The target was a nuclear transport factor 2 family protein from Marinobacteraceae: MSRILRILFMAFIASVHPVVAETLPDRDALTQKTRAFMGTLSEGDATGAYRSLRPYLGVPATPFDKAAKKADDYARQVRERAGDPVGVSLAREAAIGHDFHRVTWLQKFPAAAVAWQFTFYQPDDGWKLVGISYTTDLESLYRPVTR

The starting binder was an antibody Fv, with its heavy chain (HC) and light chain (LC) each numbered sequentially: VH: EVQLQESGPSLVKPSQTLSLTCSVTGDSITSGYWSWIRKFPGNKLEYMGYISISGSTHYHPSLKSRISITRDTSKNQYYLQLNSVTTEDTATYYCARRPLDYWGQGTSVTVSS VL: DIVLTQSPATLSVTPGDSVSLSCRASQSDGIILHWYQQKSHESPRLLIKYNDELASGIPSRFSGSGSGTDFTLSINSVETEDFGMYFCQQGFSRNFTFGGGTKLEIK

The predicted pose of the binder on its target:
Amino acid sequence: MSRILRILFMAFIASVHPVVAETLPDRDALTQKTRAFMGTLSEGDATGAYRSLRPYLGVPATPFDKAAKKADDYARQVRERAGDPVGVSLAREAAIGHDFHRVTWLQKFPAAAVAWQFTFYQPDDGWKLVGISYTTDLESLYRPVTR
Amino acid sequence: EVQLQESGPSLVKPSQTLSLTCSVTGDSITSGYWSWIRKFPGNKLEYMGYISISGSTHYHPSLKSRISITRDTSKNQYYLQLNSVTTEDTATYYCARRPLDYWGQGTSVTVSS
Amino acid sequence: DIVLTQSPATLSVTPGDSVSLSCRASQSDGIILHWYQQKSHESPRLLIKYNDELASGIPSRFSGSGSGTDFTLSINSVETEDFGMYFCQQGFSRNFTFGGGTKLEIK
């Protein structure tokens, strides 16, 4: 999008109340929403999976939308190399106090897996999405959650 | 909007091969996962199998010796072939896109002599 | 194979009643559950996906809940167009199975 479009939005937005992101109410909701994301992704719809979490963003939307396109390309490349997904499993949940919660899913293929990690932040009541990442480097997942 | 429509014979003799076509409009069959489901008399549903984005197939274990799902991307169609049918294969056959959000209208197939 | 047991087999209600339909899975791990409605002479229609997410275009009187082995489809204030068959379906990618169905009928 051009720099002119950004300028127009900044000037127009100055006269409009900011839109507050929706929030998720509890940790069970985080698990359910990320499970749905993993299902949609594994049906071949990475763009739709990202769209399902977009209302809950606690960070700017433009980088998120770019990441969605990159994830779609990545998912296609993984299918070419590793075949169709065969399942998902919840691999790990971790927290920083009551303020951050991280959910890690494995997207499983016949001989490989991709770890998908979702980071949520709760500065007051209600959880916001602040990060999604994915990797085939599973080494950190062999380490136990620090006690 | 995605639309699916089944076509094929309504009557097949025992020991013959049942062949059905699903015609898809509003979406490319190379962009999703495309399924065959059947409903028996008595309202029991059975998931038969699918053809994937890449053209790979997966079949219900009870059918794997008799079933074949193929596609023709130039016609935007995919096909069911069920060999060596018996009267127990009498059912309404549906094509559907995963996660089974779009279904064809279904086609009734009777297997009898 | 995961077996889905739906109960009751038939549920007779008056329009305006609120009802719950049960789906029980034979195993608890990794269940992703969907719910479908099928009216006479129609194809199945997706109502609820991924345990509790309302499908596009489905009225908010429908809701899904549950975890582990026990799942519920709830209909708040049944309408005359809601009568028909209801199926649960589990599976991911390869091993999809359906429940036996619950018939929702007018009392």

The site spanned helical target residues from Gln32 to Glu43, plus Arg79; loop residues Gly44, Asp45, Asp84 and Pro85; and strand residues Val86 to Val88, plus Lys108. Every structure and binding outcome here came from computation, not experiment. Each variant was compared with the parent sequence, meaning the best design up to that point.

## Variant 1

Swapping LC Tyr50 to Arg, in CDR-L2, made predicted affinity fall sharply. The tyrosine had rested on target Ala36 and Gly39 and hydrogen-bonded to the Thr40 backbone. With arginine, no reliable binding mode emerged. A flat ring probably suited these small helix residues better than a flexible, charged chain.

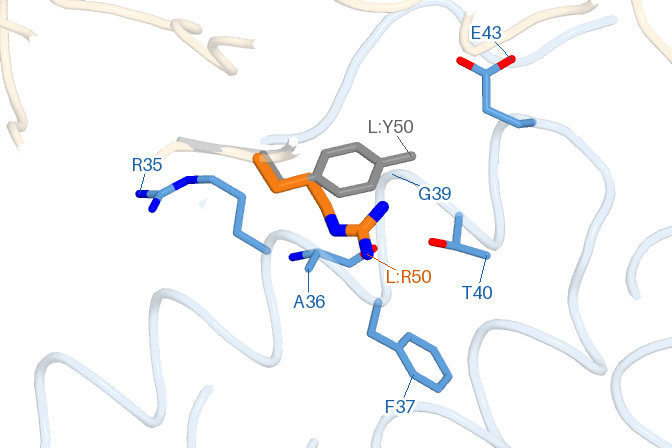
LC Tyr50 to Arg, overlaid on the parent pose near target Ala36, Gly39 and Thr40, with old side chain gray, new orange and target residues blue. Only one of the repeated predictions is pictured each time, with dashes for its possible hydrogen bonds; the text follows the consensus of the predictions, so the two can differ.

## Variant 2

HC Gly32 to Arg, in CDR-H1, was predicted to be helpful. Glycine had made no consistent contact, whereas arginine reached target Asp45, packed against it and formed a salt bridge. HC Ser56 also gained a hydrogen bond to target Asp84. Pairing with a free acidic group likely explained the gain, and this variant became the parent sequence.

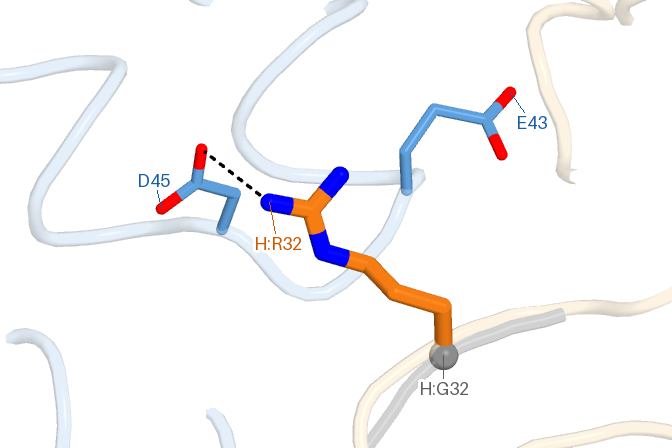
HC Gly32 to Arg, with target Glu43 and Asp45.

## Variant 3

With HC Pro99 to Glu and LC Tyr50 to Leu together, predicted affinity fell steeply. The CDR-H3 proline had touched target Glu43, and the tyrosine had covered Ala36 and Gly39; now the complex could not be placed with confidence. Acid facing acid, or the missing ring, could have been responsible.

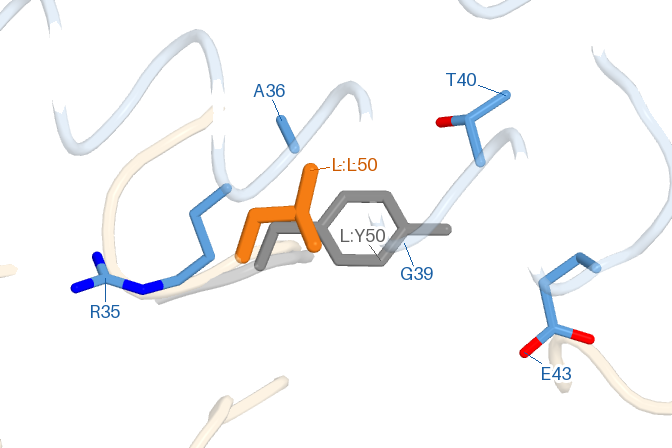
LC Tyr50 to Leu, overlaid on the parent pose near target Ala36, Gly39 and Thr40.

## Variant 4

Pairing HC Ile53 to Asp with LC Phe92 to Leu was predicted to be harmful. In CDR-H2, aspartate traded packing on target Arg79 for salt bridges to Arg76 and Arg79, and HC Tyr50 gained a hydrogen bond to Asp84. In CDR-L3, however, phenylalanine had covered target Ser42, Val86, Gly87 and Val88, while leucine reached only Val88. Lost packing may have outweighed the polar gains, though neither swap was tested alone.

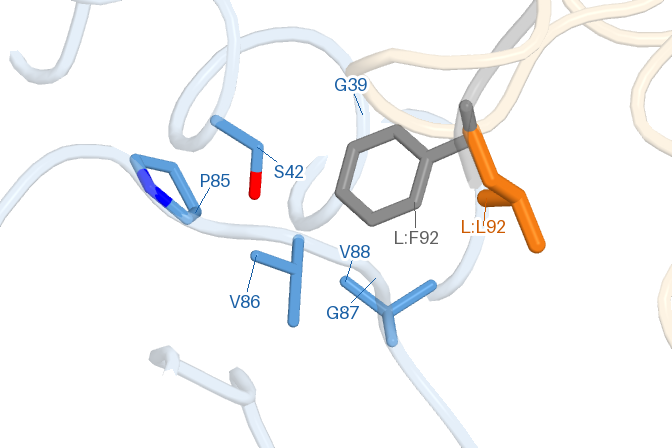
LC Phe92 to Leu, with target Ser42 and Val86 to Val88.

## Variant 5

Predicted affinity fell a long way with HC Tyr33 to Thr. This CDR-H1 tyrosine had packed against target Glu43 and Asp84 and hydrogen-bonded to the latter. Threonine only grazed Glu43, its hydroxyl apparently too close to the backbone to substitute. HC Ser56 also lost its bond to Asp84, and a new salt bridge from LC Glu53 to target Lys33 did not compensate.

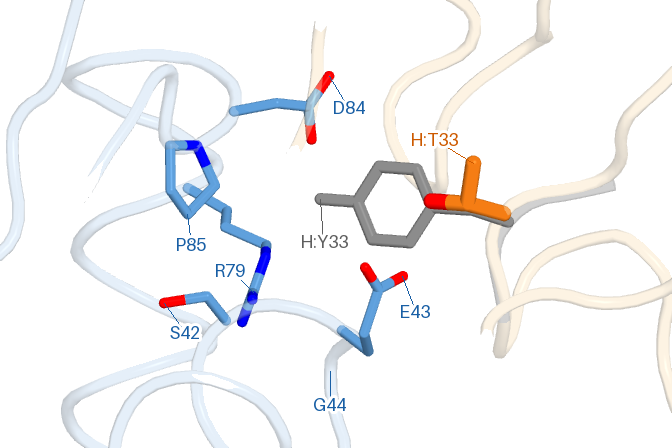
HC Tyr33 to Thr, with target Glu43 and Asp84.

## Variant 6

LC Phe92 to His was predicted to be harmless, but no improvement. The smaller, more polar ring merely brushed target Val86 to Val88, where phenylalanine had packed. The salt bridge from LC Glu53 to target Lys33 appeared again, perhaps offsetting the loss. Phenylalanine stayed.

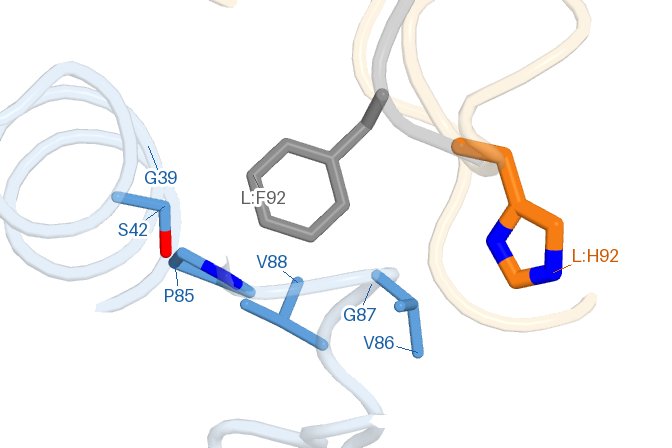
LC Phe92 to His, with target Ser42 and Val86 to Val88.

## Variant 7

When LC Ile32 to Met was combined with LC Arg94 to Pro, predicted affinity rose. In CDR-L1, isoleucine had touched only target Arg35, while the longer, flexible methionine also reached Met38, Gly39 and Val88. In CDR-L3, proline gave up arginine's contact with Val86. The wider nonpolar packing was a plausible cause, but the swaps were not separated. Both entered the parent sequence.

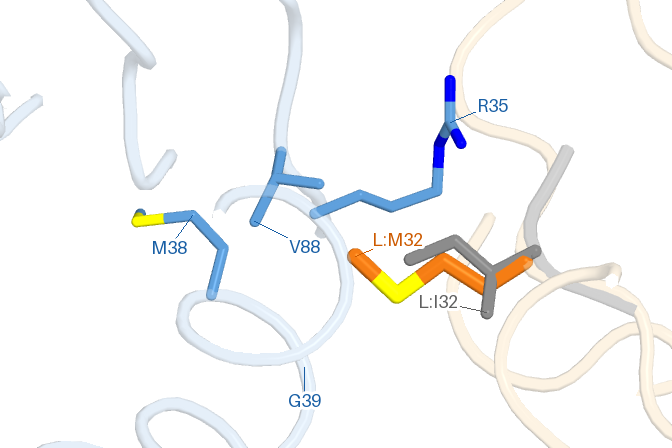
LC Ile32 to Met, with target Arg35, Met38, Gly39 and Val88.

## Variant 8

HC Arg32 to Asn was predicted to be very harmful. Short and neutral, asparagine lost the salt bridge to target Asp45. The binder shifted, and HC Tyr33 let go of Glu43 and Asp84. New salt bridges, from LC Asp29 to target Lys108 and LC Asp52 to target Arg35, did not make up the difference.

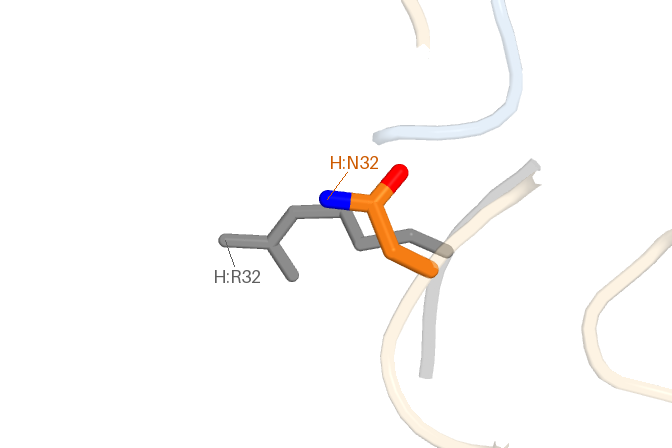
HC Arg32 to Asn, with the parent overlaid on the new pose and no target residue near enough to draw.

## Variant 9

Swapping LC Gly30 to Ser, in CDR-L1, left predicted affinity essentially unchanged. Glycine had skimmed target Val88, and serine hydrogen-bonded to its backbone. Such a bond may only repay the cost of displacing water. The swap was not kept.

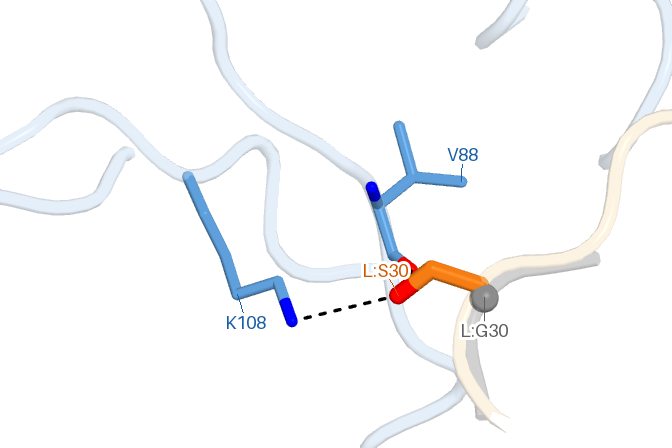
LC Gly30 to Ser, with target Val88 and Lys108.

## Variant 10

HC Arg32 to Gln sent predicted affinity far down. Although longer than asparagine, glutamine also failed to hold target Asp45. Packing of HC Tyr33 on Asp84 and HC Ile53 on Arg79 disappeared too. Both amide variants suggested that this position needed arginine's charge and reach.

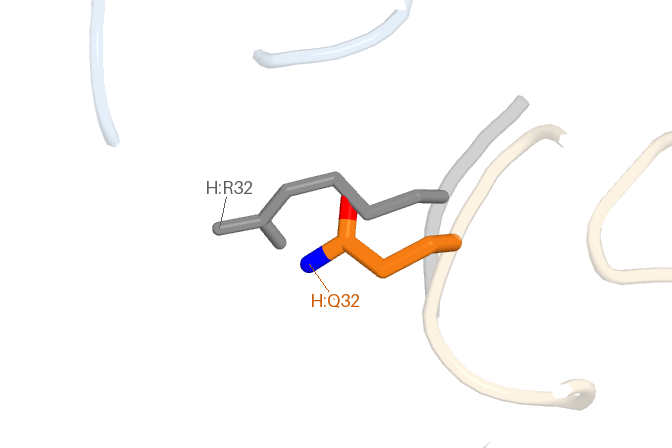
HC Arg32 to Gln, with the parent overlaid on the new pose and no target residue near enough to draw.

## Variant 11

Predicted affinity rose with LC Asp52 to Ser, in CDR-L2. Both residues packed against target Gln32 and hydrogen-bonded to it, so their own contacts did not explain the gain. The smaller, neutral serine may have let its neighbors settle, since LC Asn51 gained packing on target Arg35, and LC Glu53 on Lys33. This became the parent sequence.

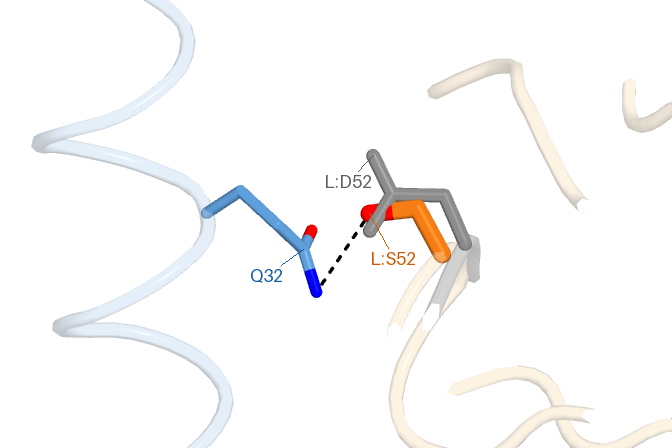
LC Asp52 to Ser, with target Gln32.

## Variant 12

Swapping HC Tyr33 to Val was predicted to be severely harmful. Valine kept none of the contacts with target Glu43 and Asp84. The binder moved, and HC Ser56, LC Asn51 and LC Ser52 all lost contacts. As with threonine, a short, branched side chain seemed unable to replace the ring and its distant hydroxyl.

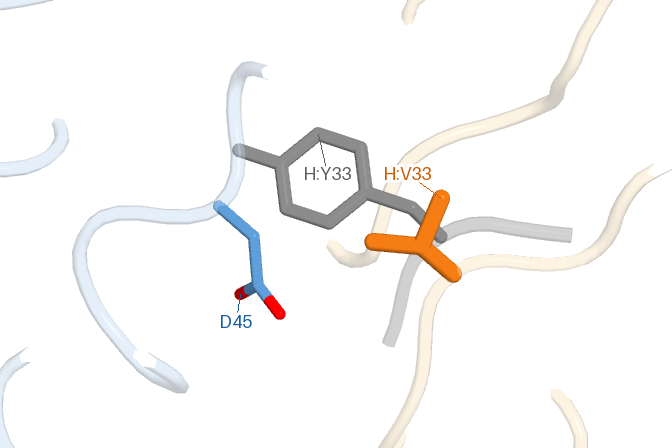
HC Tyr33 to Val, with the parent overlaid on the new pose near target Asp45.

## Variant 13

HC Ile53 to Arg, together with the reversion LC Ser52 to Asp, made predicted affinity fall heavily. Arginine abandoned isoleucine's packing on target Arg79 and formed a salt bridge with Asp72, but sat near the like-charged Arg76. Aspartate kept the Gln32 contacts and added a salt bridge to Arg35. Meanwhile, HC Arg32 lost packing on target Asp45, and LC Met32 on Gly39. Repulsion may have contributed, but so may undoing a favorable swap.

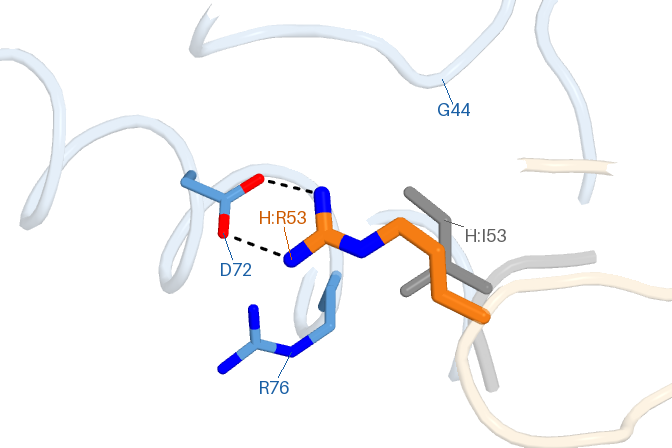
HC Ile53 to Arg, with the parent overlaid on the new pose near target Asp72 and Arg76.

## Variant 14

LC Glu53 to Arg brought a large fall in predicted affinity. Glutamate had packed on target Lys33 and Ala36 and formed a salt bridge with Lys33. Arginine only grazed Ala36 and the target's Ser52, and LC Tyr50, Asn51 and Ser52 each lost a contact. Reversing the charge beside a lysine probably unsettled the whole CDR-L2 loop.

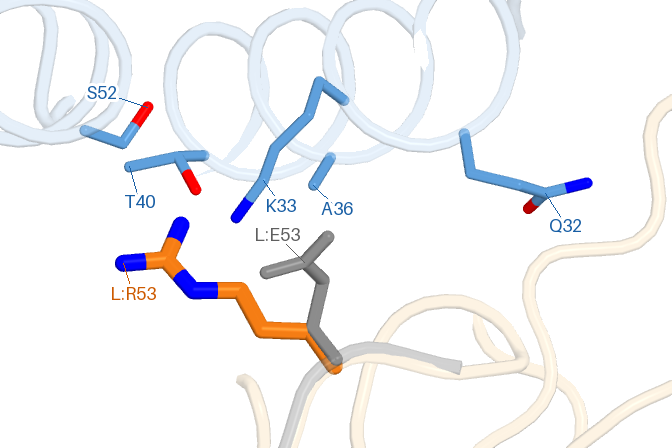
LC Glu53 to Arg, with target Gln32, Lys33, Ala36 and Ser52.

## What the predictions favored

The best design overall was variant 11: VH: EVQLQESGPSLVKPSQTLSLTCSVTGDSITSRYWSWIRKFPGNKLEYMGYISISGSTHYHPSLKSRISITRDTSKNQYYLQLNSVTTEDTATYYCARRPLDYWGQGTSVTVSS VL: DIVLTQSPATLSVTPGDSVSLSCRASQSDGIMLHWYQQKSHESPRLLIKYNSELASGIPSRFSGSGSGTDFTLSINSVETEDFGMYFCQQGFSPNFTFGGGTKLEIK

It carried HC Gly32 to Arg, LC Ile32 to Met, LC Asp52 to Ser and LC Arg94 to Pro. Its interface was modelled confidently, and its predicted affinity was far above the starting design's.

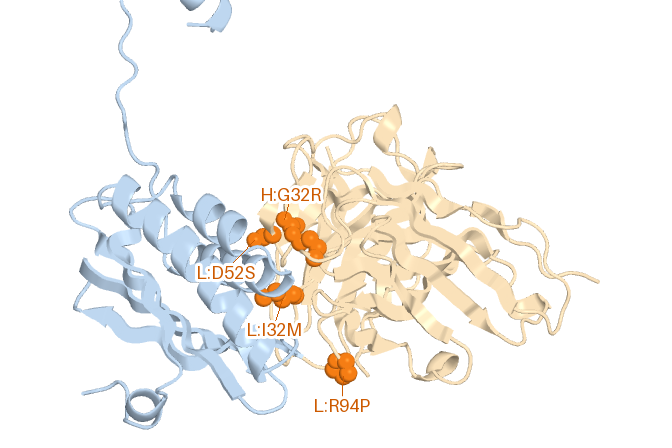
The final complex, with target pale blue, binder pale orange and changed side chains as orange spheres.

At the target's acidic patch, the predictions favored arginine at HC 32 for Asp45 and tyrosine at HC 33 for Glu43 and Asp84. HC Arg98, Ser52 and Ser56 supported them, though these were never varied. Along the helix, the favored residues were tyrosine at LC 50 over Ala36 and Gly39, small neutral serine at LC 52, and glutamate at LC 53 facing Lys33. Around target Val88, they were methionine at LC 32, tested only alongside Pro94, and a ring at LC 92, either phenylalanine or histidine.

The swaps to avoid, by these predictions, were those that removed either tyrosine, neutralized HC Arg32, or placed arginine beside target Lys33 or, less certainly, Arg76. Extra salt bridges and hydrogen bonds did not reliably help, especially when established contacts were lost.